Reading an antibody interface on a fungal ferroxidase

The surface this antibody Fv covers runs across several strands of a ferroxidase from Dikarya, over nearby loops and onto a helix. It offers small polar side chains, hydrophobic patches and a cluster of positive charges.

The target sequence: MDEYHALSDKAMDDILATLEEVVETRGNTNHEVDYHSGVLTLHLGQSGTYVINKQPPNKQIWLSSPISGPKRYDYHEETRTWVYSRDNRTLDGLLSEELSTIFGEPIKFSLD

The starting antibody: VH: QVQLQESGAELMKPGASVKLSCKTSGYIFTWGAVEWLKQRPGHGLEWVGEISPYYGDTKYNEKFKGRATFTADTSSNMAYMQLSSLTTEDSAIYYCARPNLQNIFSLAYWGQGTSVTVSS VL: DIVMTQSPSSLSVSAGEKVTLSCKSSQSLFNEIINQILLAWYQQKPGQAPKLLIYGASTRYSGVPDRFTGSGSGTDFTLTISSVQAEDLAVYYCQNADPDTITFGAGTKLELK

Numbering is sequential along each chain and follows no antibody scheme. Every structure here, and every gain, loss or tie, is a computational estimate, with nothing measured. Each round makes swaps in the parent, the best design so far.

What is the predicted effect of heavy-chain F105M on binding? Negative, and strongly so. F105, in CDR-H3, only grazes the target's S64, yet with methionine the antibody cannot be placed reliably. So slight a contact does not explain the loss. The parent stays.

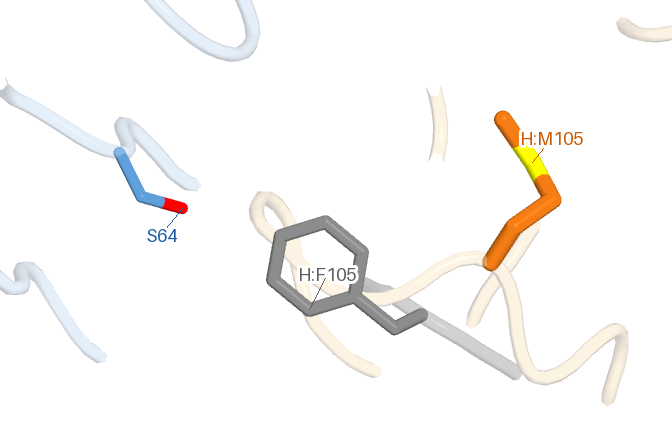
Heavy-chain F105M, laid onto the parent's pose near the target's S64, with the old side chain gray, the new one orange and target residues blue. In every panel, a dashed line is a polar contact in that particular model; the text follows the consensus of the predictions, so the two can differ.

May I ask whether heavy-chain Y55H with light-chain Q36Y is bad news for predicted binding? Yes, very bad, and the pair is dropped. Y55, in CDR-H2, lies against the target's S68 and R89 and hydrogen bonds to R89 and E98, while Q36 just brushes V51. The variant has no dependable pose. The shorter histidine may fall short of those partners, but we cannot separate the swaps.

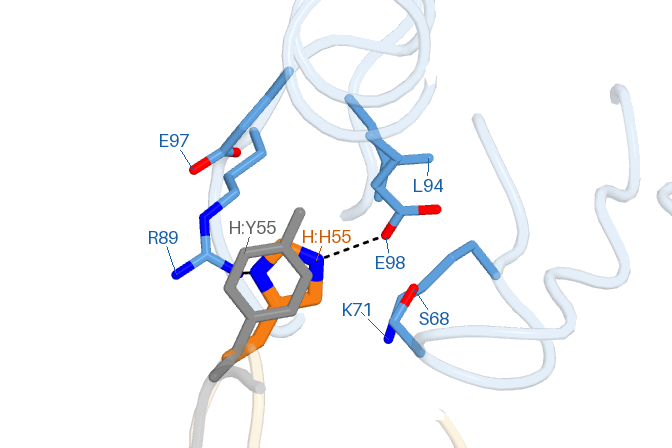
Heavy-chain Y55H with the target's S68, R89, L94, E97 and E98.

How do heavy-chain D57N and L101F affect the computed favourability of binding? It goes down sharply, and neither is kept. D57 has a salt bridge to the target's K71, though it also sits near the like-charged D87. L101 makes a backbone hydrogen bond with T49 and touches P66. The new pose is uncertain, and either the lost charge or the added bulk could be responsible.

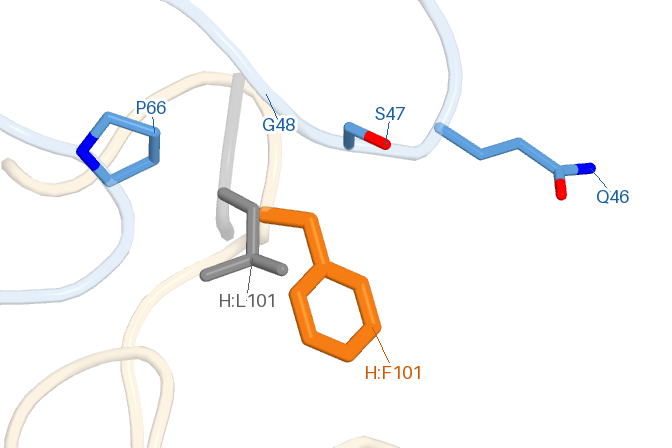
Heavy-chain L101F, laid onto the parent's pose by the target's S47, G48 and P66.

What is the predicted effect of heavy-chain L101P with light-chain P99A? Positive, and this becomes the parent. P101 gives up leucine's contact with the target's P66 but keeps the backbone bond to T49. In CDR-L3, A99 rests against the target's P70 as proline did. Perhaps one loop stiffens usefully or the other relaxes, but neither swap can claim the credit alone.

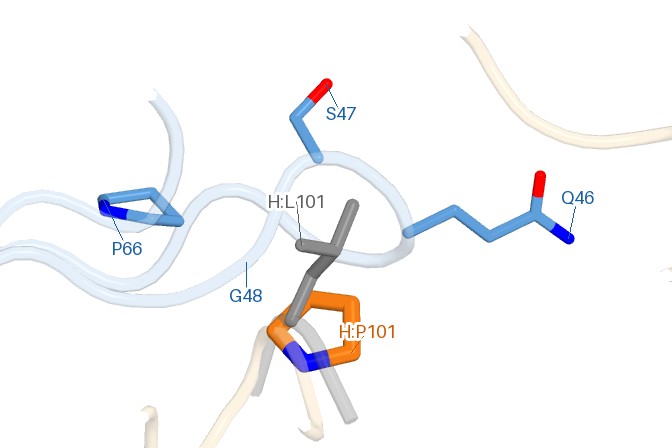
Heavy-chain L101P beside the target's S47, G48 and P66.

Is heavy-chain I104L bad news for modelled binding? Yes, so isoleucine stays. It fits against the target's S64, P66 and G69, whereas leucine reaches only P66, and the backbone bond from heavy-chain P101 to T49 disappears. The side chains are equally large and similarly greasy, which suggests that shape matters here.

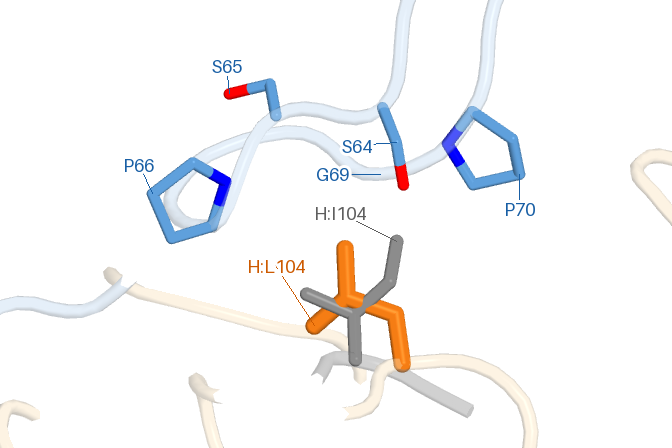
Heavy-chain I104L with the target's S64, P66 and G69.

What does heavy-chain I104Q do to the computed favourability of binding? It goes up, and we have a new parent. Glutamine lies along the target's S65 and P66, leaving S64 and G69. Elsewhere, light-chain D98 gains a salt bridge to R72, while heavy-chain D57 loses its bridge to K71. A polar side chain plausibly suits this serine-rich strand, although the gain may come from the wider rearrangement.

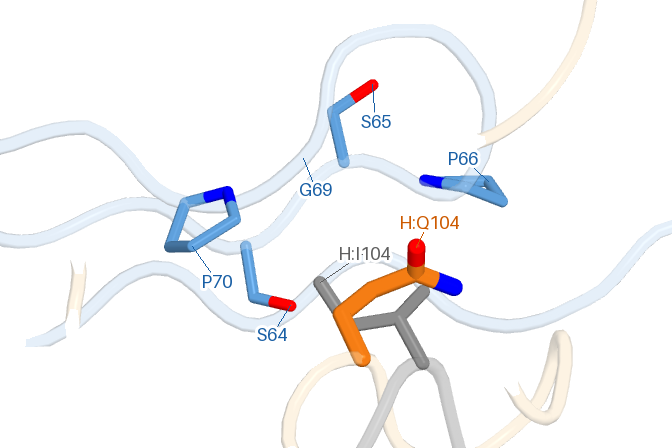
Heavy-chain I104Q with the target's S64, S65, P66 and G69.

What is the predicted effect of light-chain F30G? Positive, by a large margin, and it is carried forward. F30, in CDR-L1, has no lasting contact with the target, and glycine merely skims Q55. The news is elsewhere: heavy-chain Q104 now hydrogen bonds to the target's S64 and the backbone of T49, though heavy-chain K59 leaves R86. Removing the ring and freeing the backbone may let the whole antibody settle better.

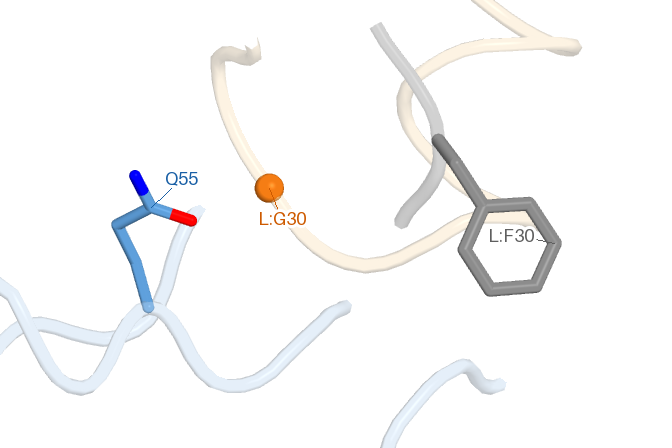
Light-chain F30G near the target's Q55, with the old binder laid onto the new pose.

Would heavy-chain Q104I be bad news for predicted binding? No, neither good nor bad, and glutamine stays. Isoleucine gives up the hydrogen bonds to the target's T49 and S64 but spreads across S64, S65, P66, G69 and P70. The bridge from light-chain D98 to R72 also goes. Broader packing seems to compensate, so glutamine's earlier advantage appears to depend on the rest of the antibody.

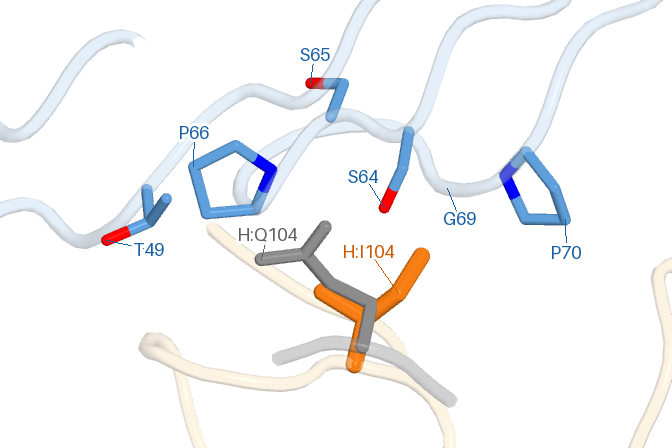
Heavy-chain Q104I with the target's T49, S64, S65, P66, G69 and P70.

How does the computed favourability respond to heavy-chain S52P with light-chain D100N? It goes down steeply, and the parent stands. S52 brushes the target's S68, while proline holds no contact. D100 trades its salt bridge with R72 for asparagine's hydrogen bond to R86. Heavy-chain Q104 loses its hydrogen bonds, and light-chain D98 its bridge. Removing an acid beside arginines is a plausible cost, but so is forcing proline into CDR-H2.

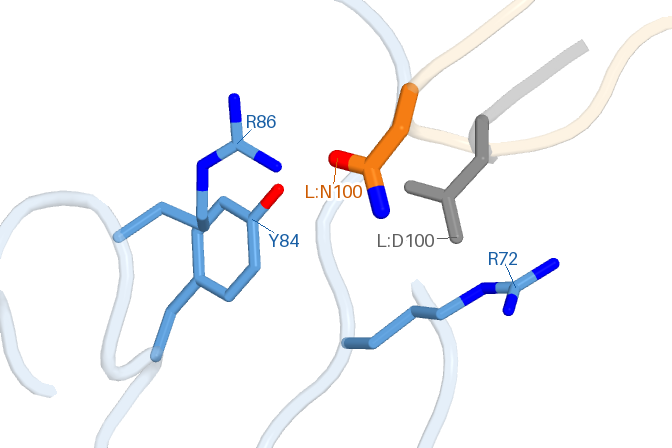
Light-chain D100N with the target's R72, Y84 and R86.

What is heavy-chain A33N predicted to do for binding? The effect is positive, and the swap joins the parent. Alanine, in CDR-H1, makes no steady contact, whereas asparagine nestles against the target's S68 and hydrogen bonds to its backbone. Heavy-chain Y55 also reaches L94, and heavy-chain K59 bonds to Y84 and returns to R86. The small amide seems to span a gap that alanine leaves open.

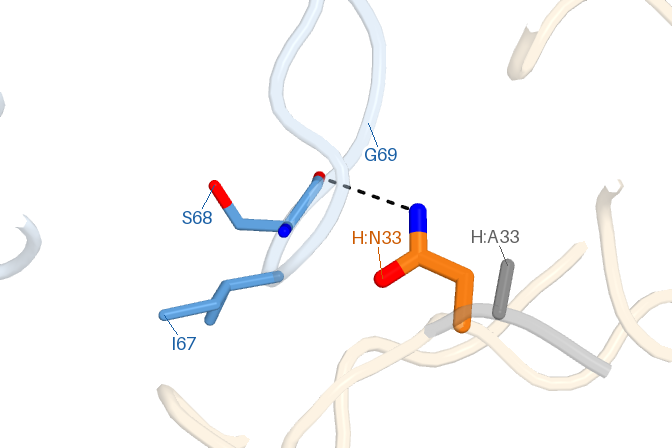
Heavy-chain A33N by the target's I67, S68 and G69.

May I ask whether light-chain D98E is bad news for modelled binding? No, it makes little difference, and D98 remains. The longer acid only grazes the target's R72, where aspartate forms a salt bridge. Heavy-chain Y55 loses L94, and light-chain N31 loses its hydrogen bond to the backbone of S37. The tie suggests that this particular bridge is dispensable.

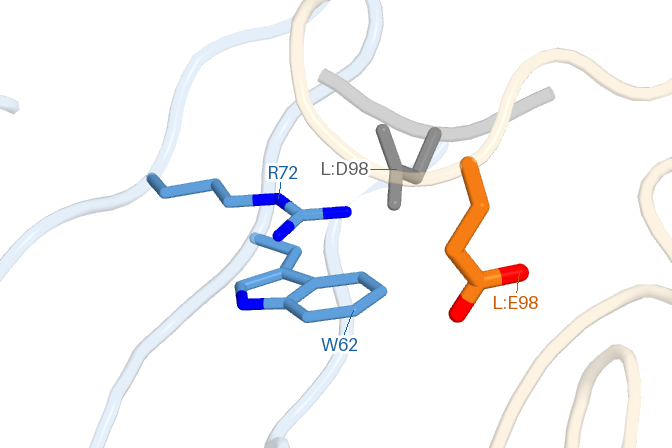
Light-chain D98E with the target's W62 and R72.

How is the computed favourability affected by heavy-chain N33Q with light-chain D98G? It goes down, and both are discarded. Glutamine moves its backbone bond and packing from the target's S68 to G69, while G98 replaces the R72 salt bridge with a backbone hydrogen bond. On the heavy chain, W31 gains S47 and G32 bonds to the backbone of P66, but W31, Y54 and Y55 lose packing with the helix at T101, E97 and L94 respectively. The longer amide may push these loops out of place, though glycine could share the blame.

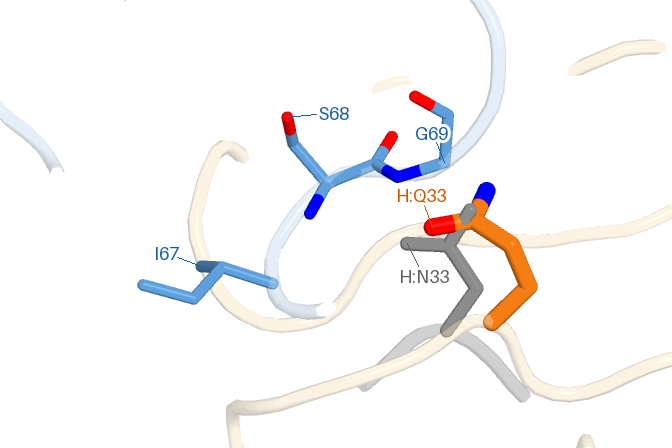
Heavy-chain N33Q by the target's I67, S68 and G69.

What is the predicted effect of light-chain I33L? Neutral, so the parent is unchanged. Either side chain leans on the target's V39, a contact that seems tolerant of where the chain branches. The bridge from light-chain D98 to R72 vanishes, again at no evident cost.

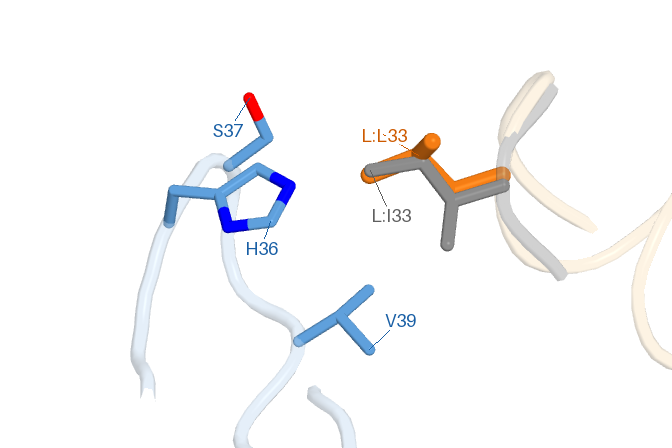
Light-chain I33L near the target's H36, S37 and V39.

Is heavy-chain F105I bad news for predicted binding? No, neither good nor bad, and F105 is retained. The ring now sits against the target's S64 and P70, while isoleucine has no persistent contact. An aromatic side chain therefore looks optional in this parent. Methionine fared far worse in the starting design, a difference the contacts leave unexplained.

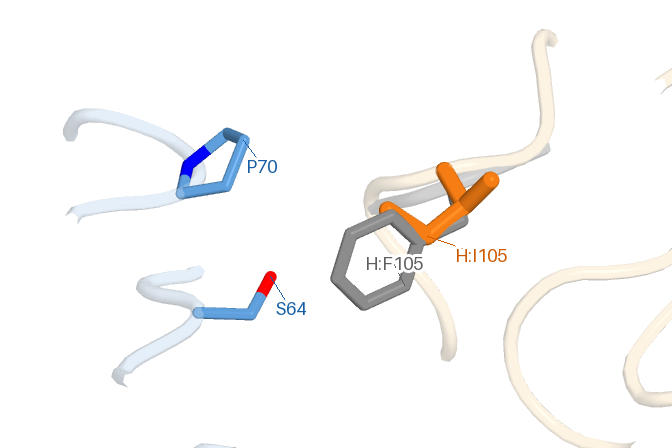
Heavy-chain F105I with the target's S64 and P70.

How do light-chain L29Y and N31D affect the computed favourability of binding? It is essentially unaffected, and neither is adopted. Tyrosine keeps leucine's backbone bond to the target's Q55 and adds contact with W62. Aspartate, whose charged side chain cannot donate a hydrogen bond, loses asparagine's bond to the backbone of S37. A gain and a loss may cancel, or both may be unimportant.

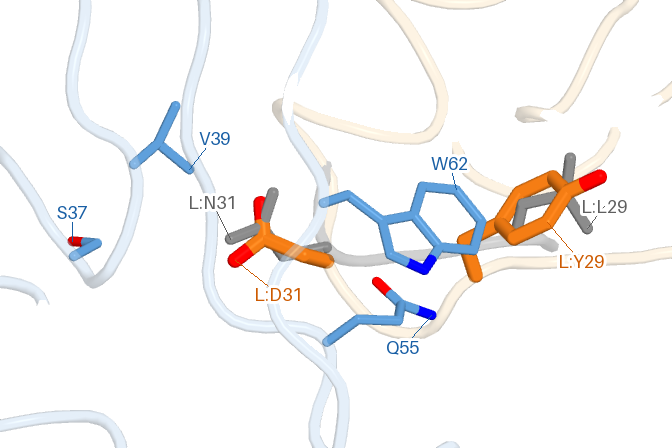
Light-chain L29Y and N31D with the target's S37, V39, Q55 and W62.

The best design overall carries heavy-chain A33N, L101P and I104Q with light-chain F30G and P99A. It is predicted to bind far better than the start, with a confidently modelled interface.

Its sequences: VH: QVQLQESGAELMKPGASVKLSCKTSGYIFTWGNVEWLKQRPGHGLEWVGEISPYYGDTKYNEKFKGRATFTADTSSNMAYMQLSSLTTEDSAIYYCARPNPQNQFSLAYWGQGTSVTVSS VL: DIVMTQSPSSLSVSAGEKVTLSCKSSQSLGNEIINQILLAWYQQKPGQAPKLLIYGASTRYSGVPDRFTGSGSGTDFTLTISSVQAEDLAVYYCQNADADTITFGAGTKLELK

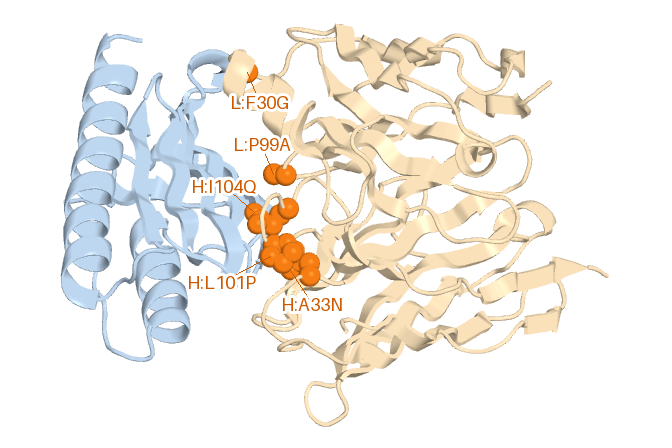
The final complex, with the target pale blue, the binder pale orange and side chains that differ from the start as orange spheres.

So what does this target want? The predictions favour designs with heavy-chain aromatics W31, Y54 and Y55 covering the target's I67 and the helix from L94 to I102, the tyrosines bonding to E97, E98 and T101. They favour satisfying exposed backbone, with heavy-chain G32 at I67, a short amide at heavy-chain 33 for S68, and heavy-chain P101 and Q102 at T49 and G45. Heavy-chain 104 can meet the strand around S64 with either glutamine or isoleucine.

On the light chain, the predictions favour glycine at 30, with an aliphatic side chain at 33 over the target's V39. Acids face the target's arginines: light-chain D100 pairs with R72 and R86, and heavy-chain D57 with R89, while the light-chain D98 bridge seems expendable.

The clearest things to avoid, by these predictions, are leucine at heavy-chain 104, methionine at heavy-chain 105 and phenylalanine at light-chain 30. Shortening heavy-chain Y55, lengthening heavy-chain N33, and neutralising heavy-chain D57 or light-chain D100 also call for caution, though each lost ground only in company with another swap.